# Designing a minibinder for troponin C

Our target is troponin C, isoform 2, from Pancrustacea.

Target sequence: MDNIDEDLTPEQIAVLQKAFNSFDHQKTGSIPTEMVADILRLMGQPFDRQILDELIDEVDEDKSGRLEFEEFVQLAAKFIVEEDDEAMQKELREAFRLYDKQGNGYIPTSCLKEILKELDDQLTEQELDIMIEEIDSDGSGTVDFDEFMEMMTGE

Starting minibinder: SAAERELRRLERLLEEFSGVEDDETLRRAKRFARIAIRKYEEYKESGDARTRAKALLYLYFAFQLLIEAAERAQ

This is the structural model for those sequences.
């Protein structure tokens, strides 16, 4: 398992395995190197194409134009941004302050509902209520930072 | 859908910032945009309301930060 440079979680490895398998339909054990860009895009990972091409050349030592899963993981690990690190938590705390302008430590669920409506005005009230219930499972009508963090980072 | 339209708009805005000097606001915006795109793709597979809400909220944050970054670039 190629966790030498980064400490990939089992969840991240599972996502990479699923993506790899979806492009390896015939179970050849490898994918074309050109598929790496599509996989990274599907995973929401931005990349510089020139940098990606250079790293592909480093990993594809036999110049087959194909990557086995271990080579793919090694390459992908360089582009996967750790989403549960301290920087993410700091960024989410700043985002929370956009809603909690008075610094009360809470966001009303009505505020969250307005934001969701703004982004997708075709949501029905029933769909909105379901979304809000997922966020505010105890029905308190407010979301503190810990609940907001769990909502934004949890599975 | 409206959300797919907003995600496409977000992707276009990110392309306009390619080559722009890195600052903290732009790095945050790009990070939230990546998460929004990923969560929306997960929602398309699962139909899960919580995942849809996450995608939309990350999308909102990415837009707010990109607007701030564009103002600073001018």
């Amino acid at each position: 398992m190629d966790n030498i440079d980064e400490d990939l979680t089992p969840e991240q490895i599972a996502v990479l395995q699923k993506a790899f398998n979806s492009f390896d339909h015939q179970k050849t054990g490898s994918i074309p190197t050109e598929m790496v860009a599509d996989i990274l895009r599907l995973m929401g990972q931005p990349f510089d194409r020139q940098i990606l091409d250079e790293l592909i050349d480093e990993v594809d030592e036999d110049k087959s134009g194909r990557l086995e899963f271990e080579e793919f993981v090694q390459l992908a690990a360089k582009f996967i941004v750790e989403e549960d690190d301290e920087a993410m938590q700091k960024e989410l705390r700043e985002a929370f302050r956009l809603y909690d302008k008075q610094g009360n430590g809470y966001i009303p669920t009505s505020c969250l509902k307005e934001i969701l409506k703004e982004l997708d005005d075709q949501l029905t009230e029933q769909e909105l209520d379901i979304m809000i219930e997922e966020i505010d499972s105890d029905g308190s009508g407010t979301v503190d930072f810990d609940e907001f963090m769990e909502m934004m980072t949890g599975e | 859908s409206a959300a797919e339209r907003e995600l496409r708009r977000l992707e276009r805005l990110l392309e306009e910032f390619s080559g722009v000097e890195d600052d903290e606001t732009l790095r945050r915006a790009k990070r939230f945009a990546r998460i929004a795109i990923r969560k929306y793709e997960e929602y398309k597979e699962s139909g899960d309301a919580r995942t849809r809400a996450k995608a939309l909220l990350y999308l909102y944050f990415a837009f707010q930060l990109l607007i701030e970054a564009a103002e600073r670039a001018q």

Every structure and outcome here is computed, and none is measured in an experiment.

## Design 1

We begin with R38->Y, E45->D and A49->L in the starting binder, our initial reference. R38 forms a salt bridge with target E83, A49 grazes target I130 and M131, and E45 has no steady partner.

Predicted engagement of the target is essentially unchanged. Y38 lies against target P10 and E11, L49 packs on target E127, I130 and M131, and D45 stays free. The new packing may offset the lost bridge.

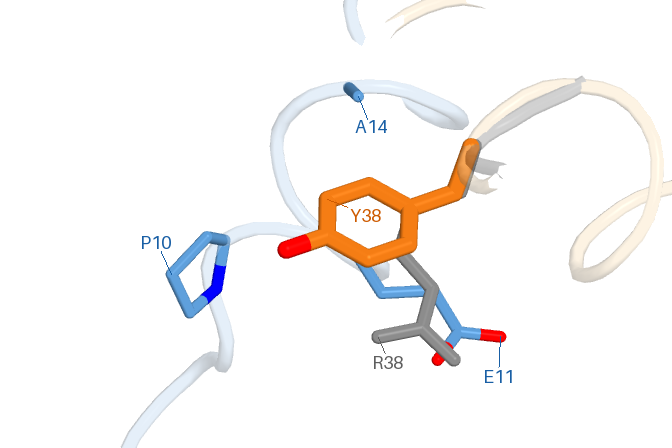
R38->Y near target P10, E11 and A14, with the old binder overlaid on the new pose; close-ups show old side chains gray, new ones orange and target residues blue. These views use one predicted model apiece and draw its polar contacts as dashes; the discussion ignores those that don't recur across predictions.

## Design 2

Next come R34->A and R50->A. R34 rests on target G44, Q45, P46 and V81; R50 touches target E134 and hydrogen-bonds to the target's E150 backbone.

The computed effect is neutral. A34 barely reaches the target, while A50 still meets target E134. Neither arginine seems essential.

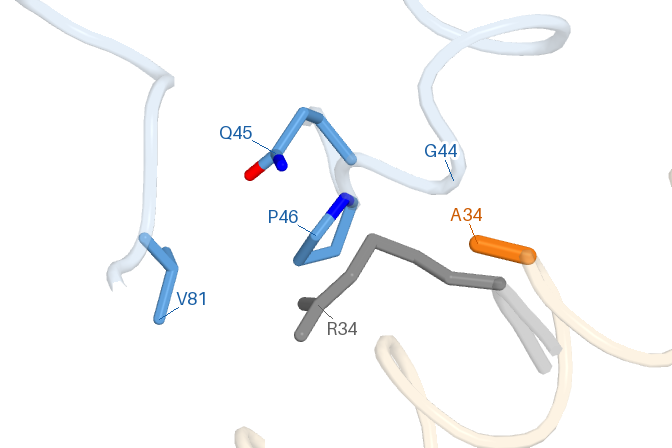
R34->A beside target G44, Q45, P46 and V81.

## Design 3

Now take R34->Y and I37->H. R34 covers target G44 to P46 and V81, while I37 has no lasting contact.

The modelled interface binds about as well as before. Y34 packs on target V15 and M43, and H37 stays unengaged. Position 34 apparently can trade one patch for another.

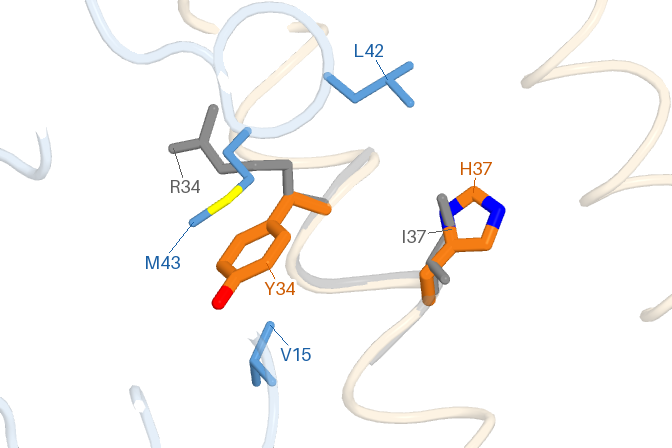
R34->Y and I37->H with target V15, L42 and M43, the old binder overlaid on the new pose.

## Design 4

Here we pair R50->E with F61->R. R50 contacts target E134 and E150, while F61, on the binder's third helix, nestles among target A95, Y99, F148 and M152.

This binder is predicted to fall far below the reference, and no reliable pose emerges. Putting a charge into that hydrophobic pocket is probably costly, and E50 could also repel the target's glutamates. We cannot separate the two.

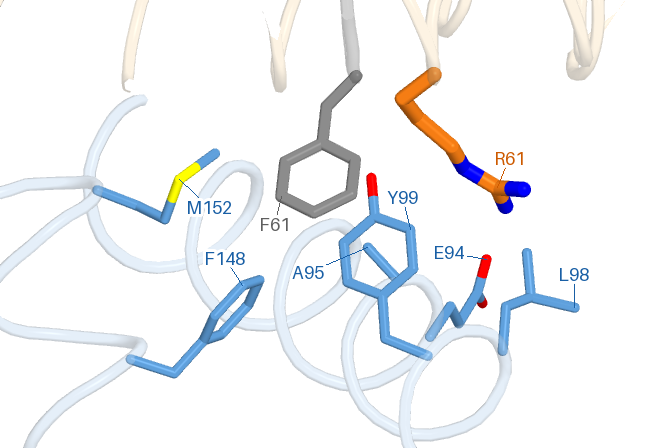
F61->R with target E94, A95, L98, Y99, F148 and M152.

## Design 5

Consider A3->T, E24->R and L59->F. A3 brushes target D120, E24 sits near the like-charged target E91, and L59 packs on target L119.

Predicted engagement wanes. T3 hydrogen-bonds to target D120, R24 finds no partner, and F59 keeps the old contact. But the pose shifts, and binder R31 and R38 lose their bridges to target E91 and E83, which may outweigh the gains.

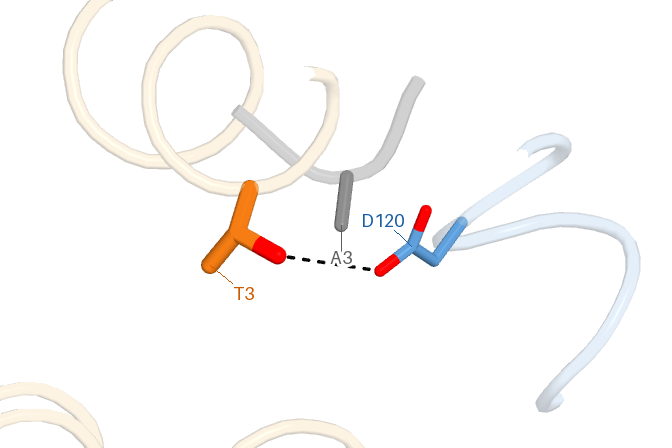
A3->T beside target D120.

## Design 6

We turn to A2->T, R28->K and R34->K. A2 skims target L119 to Q122, R28 leans on target E91, and R34 lies over target G44 to P46 and V81.

The computed effect is favorable, and this becomes the reference. T2 packs on target D120 and D121 and hydrogen-bonds to the latter. K28 keeps its partner, while K34 only grazes target V81. Threonine's hydroxyl suits this acidic loop and may explain the gain, though it is never tested alone.

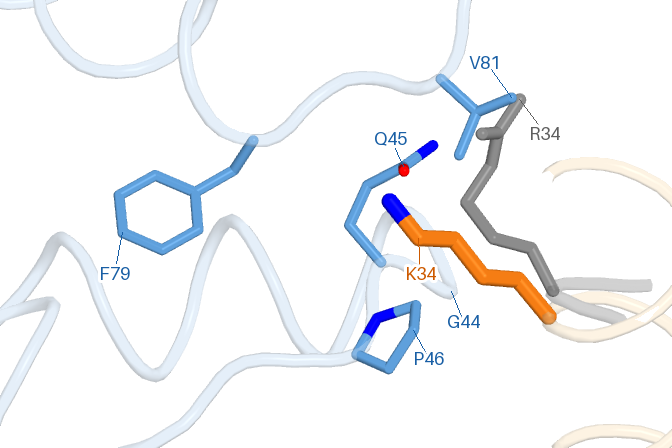
R34->K with target G44, Q45, P46, F79 and V81.

## Design 7

Now we combine A49->L and R52->K. A49 hardly reaches target I130, M131 and E134. R52 bridges to target D120 and E127 and packs on target L123 and M131.

The modelled interface binds better, so we carry both forward in the reference. L49 packs on target E127, I130 and M131; K52 keeps arginine's contacts except the E127 bridge. Leucine came with no net gain in design 1, so the lysine or the combination may matter.

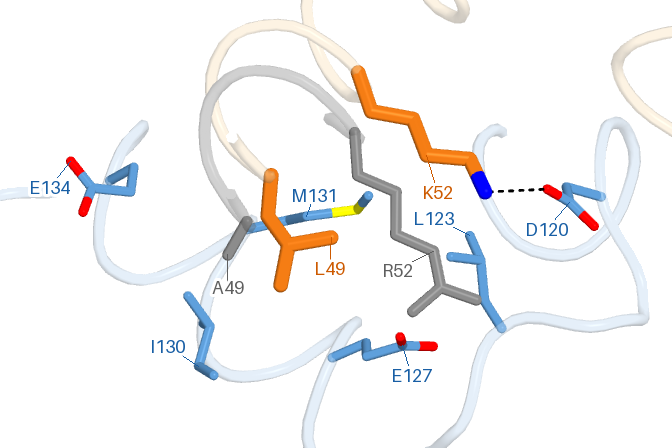
R52->K and A49->L with target D120, L123, E127, I130, M131 and E134.

## Design 8

On the first helix we try R8->K and R12->G. R8 lightly touches target D48 and Q50, and R12 has no steady partner.

This binder is predicted to match the reference, which stays. K8 bridges to target E54, and G12 touches nothing. Glycine's tendency to loosen a helix might cancel the benefit.

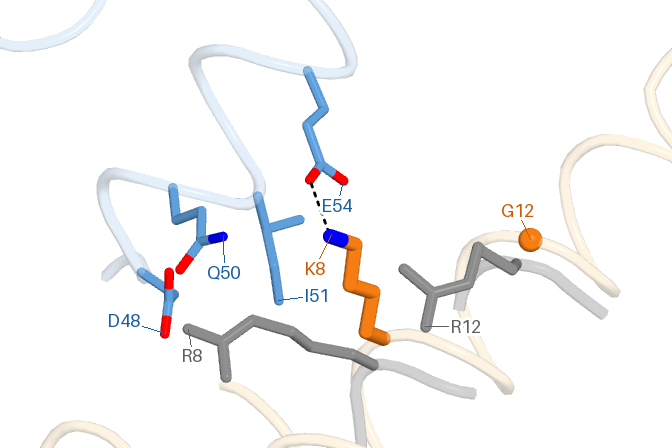
R8->K and R12->G with target D48, Q50, I51 and E54.

## Design 9

Next are E11->S and R38->Y. E11 packs on target I51, and R38 now rests on target P46.

Predicted engagement holds steady. S11 largely withdraws from target I51, while Y38 covers target P46 and V81, and binder R12 gains a bridge to target E54. These peripheral exchanges seem to balance.

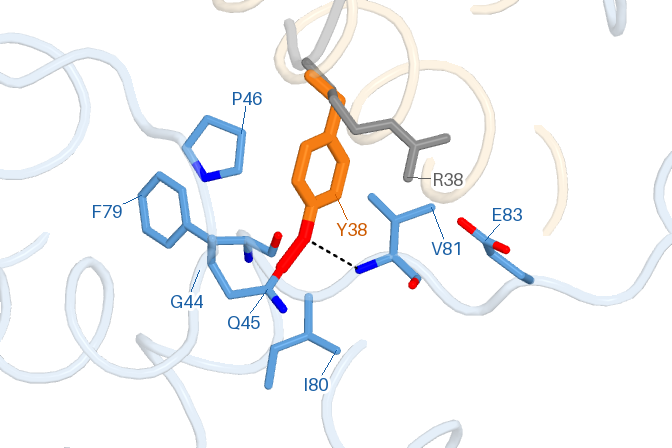
R38->Y with target G44 to P46, F79 to V81, and E83.

## Design 10

Take E11->R with K52->R. E11 lies against target I51; K52 bridges to target D120 and packs on target L123 and M131.

The computed effect is unfavorable. Yet R11 bridges to target E54 and E58, and R52 regains target E127. The contacts don't explain the decline, although designs 7 and 10 are both consistent with a preference for lysine at 52.

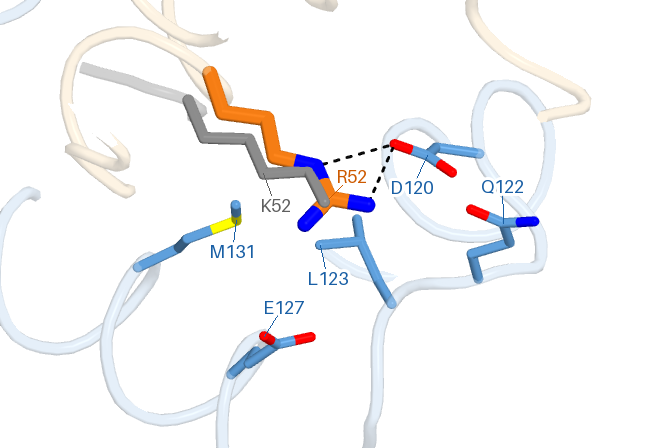
K52->R with target D120, Q122, L123, E127 and M131.

## Design 11

Here the replacements are R50->W and L56->M. R50 touches target E134, and L56 sits against target L116 and L119.

The modelled interface binds worse. W50 spreads over target E134, I135 and M151, and M56 adds target L123, which binder K52 loses. Perhaps the bulky ring or the more flexible methionine disturbs an already good fit.

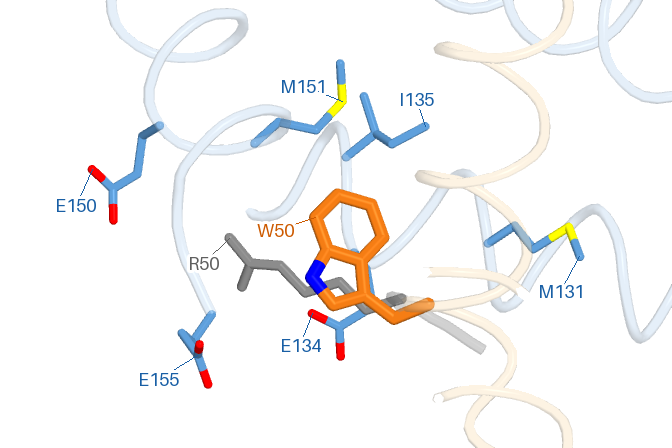
R50->W with target M131, E134, I135, E150, M151 and E155.

## Design 12

Now come E41->D, L49->H and Q64->M. E41 brushes target F47, L49 packs on target E127, I130 and M131, and Q64 has no regular contact.

This binder is predicted to perform like the reference. D41 meets target P46 and hydrogen-bonds to the target's F47 backbone, H49 keeps leucine's partners, and M64 reaches target L98. Position 49 appears to tolerate a polar ring.

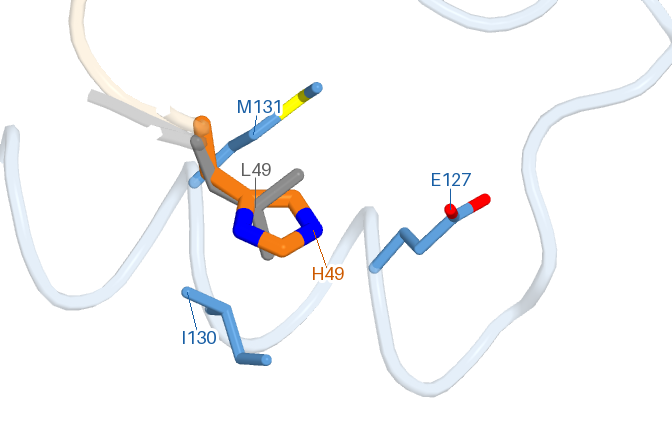
L49->H with target E127, I130 and M131.

## Design 13

We move to R12->E, R38->D and L56->V. R12 is unengaged, R38 rests on target P46, and L56 packs on target L116 and L119.

Predicted engagement weakens. Neither new acid finds a partner, and V56 keeps both target leucines in a shifted pose. Valine is shorter and less suited to helices, and added negative charge may sit poorly against this acidic target.

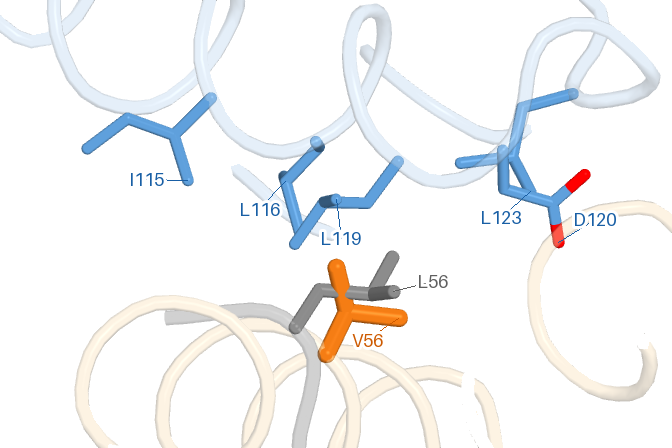
L56->V with target I115, L116, L119, D120 and L123.

## Design 14

Consider E11->D and I37->H. E11 packs on target I51, while I37 makes no steady contact.

The computed effect is a gain, and this becomes the reference. D11 and H37 each only graze target I51. Elsewhere, binder R27 bridges to target E6, and binder F61 regains target Y99. The benefit may be indirect, since the replaced positions themselves explain little.

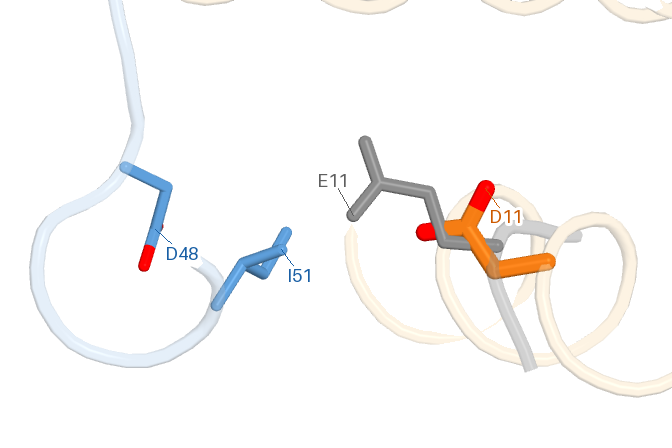
E11->D beside target D48 and I51.

## Design 15

Next we make K34->R, E41->M and F61->P. K34 now bridges to target D7, hydrogen-bonds to the target's A77 backbone, and touches target K78 and V81. E41 lies along target P46 to D48, close to that aspartate's like charge. F61 packs on target A95, Y99 and F148.

The modelled interface binds about the same. The pose shifts, R34 and M41 disengage, and P61 retains target A95 and Y99. Binder L57 picks up target Y99 and I135, perhaps compensating. Proline usually disrupts helices, so treat this tolerance cautiously.

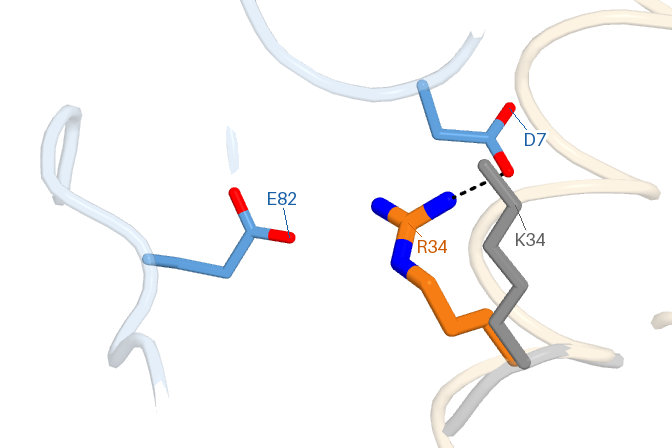
K34->R with target D7 and E82, the old binder overlaid on the new pose.

## Design 16

Now we pair R50->T with A53->R. R50 bridges to target E134 and touches target M151; A53 rests on target M131.

This binder is predicted to come out level with the reference. T50 hydrogen-bonds to target E134. R53 takes over that bridge, packs on target L116, M131 and I135, and hydrogen-bonds to the M131 backbone. Binder R8, R27 and K34 lose their bridges, possibly cancelling the gains.

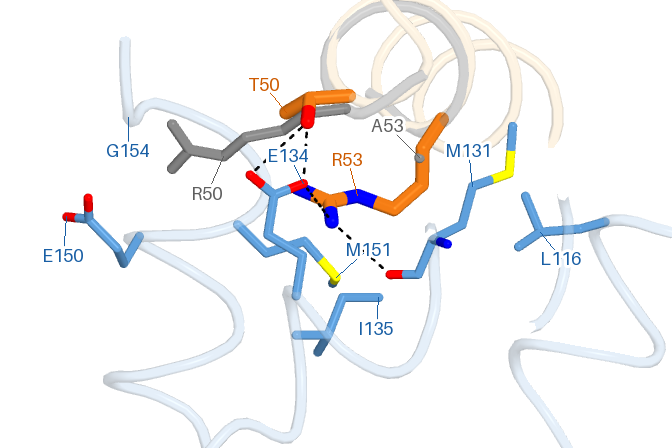
A53->R and R50->T with target L116, M131, E134, I135, E150, M151 and G154.

## Design 17

Take E15->V and L56->E. E15 sits near the like-charged target E58, and L56 packs on target L116, L119 and D120.

Predicted engagement falls. V15 packs on target L55 and K78, but E56 loses target L119 and brings its charge close to target D120. Repulsion and poorer hydrophobic packing are plausible causes.

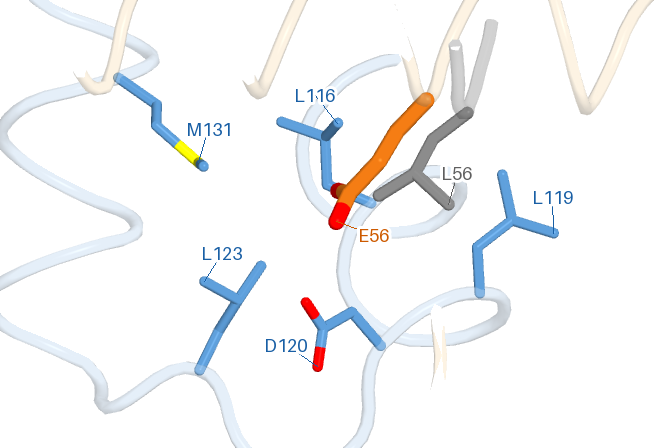
L56->E with target L116, L119, D120, L123 and M131.

## Design 18

Here we have L49->M and Y58->L. L49 covers target E127, I130 and M131. Y58 packs on target L92 and M152 and hydrogen-bonds to the latter's backbone.

The computed effect on binding is adverse. M49 keeps the same partners. L58 touches target M88 and M152 but loses target L92 and the hydrogen bond, which makes the missing tyrosine the likelier cause.

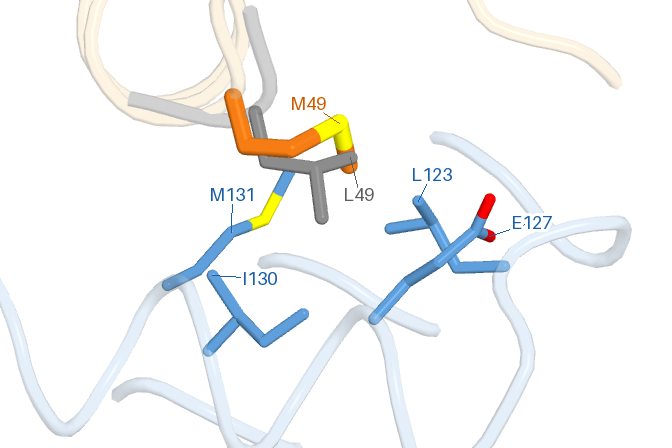
L49->M with target L123, E127, I130 and M131.

## Design 19

We make F32->K, K34->F and Y60->I. F32 packs on target E91, L92 and A95; K34 contacts target D7, A77, K78 and V81; Y60 lies against target Y99 and I115.

The modelled interface binds far worse. In a shifted pose, K32 bridges to target E83 and E91, F34 moves to target V15, A19, L42 and M43, and I60 keeps only target Y99. Position 34 has tolerated varied side chains, so I suspect the loss of aromatic packing at 32 and 60.

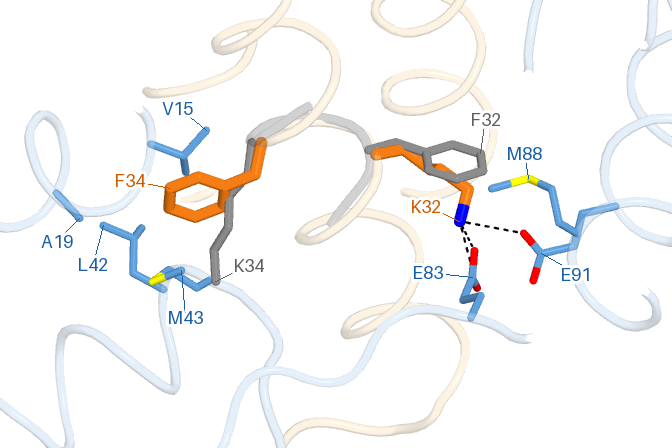
K34->F and F32->K with target V15, A19, L42, M43, E83, M88 and E91, the old binder overlaid on the new pose.

## What the predictions favor

Design 14 is the best overall, with a confidently modelled interface and far better predicted binding than the start. It carries A2->T, E11->D, R28->K, R34->K, I37->H, A49->L and R52->K.

Its sequence: STAERELRRLDRLLEEFSGVEDDETLRKAKRFAKIAHRKYEEYKESGDLRTKAKALLYLYFAFQLLIEAAERAQ

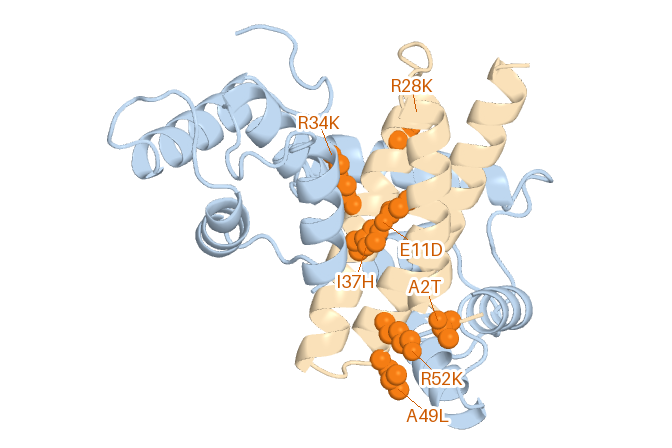
The final complex, target pale blue and binder pale orange, with side chains that differ from the start as orange spheres.

The predictions favor a hydrophobic core built on the binder's third helix, although replacements always come in groups, so individual preferences remain inferences. Leucine at 56 suits target L116 and L119: every design replacing it fares worse. Binder L57 and L59 extend that surface. Aromatic residues at 32, 58 and 60 cover target L92, A95, Y99, I115 and M152, with Y58 adding a backbone hydrogen bond. Position 61 appears to need an uncharged side chain for the pocket around target A95 and Y99.

Around that core, the models favor polar partners for the target's acids: threonine at 2 by the D121 loop, lysine at 52 against D120, and binder K28 and R31 against target E94 and E91. Binder positions 34, 38, 49 and 50 are more forgiving.

The things to avoid are charge in the hydrophobic core, smaller residues at 32, 58 and 60, and new acids beside the target's own. Extra salt bridges alone do not reliably improve predicted binding, so keep the core packing intact when adding them.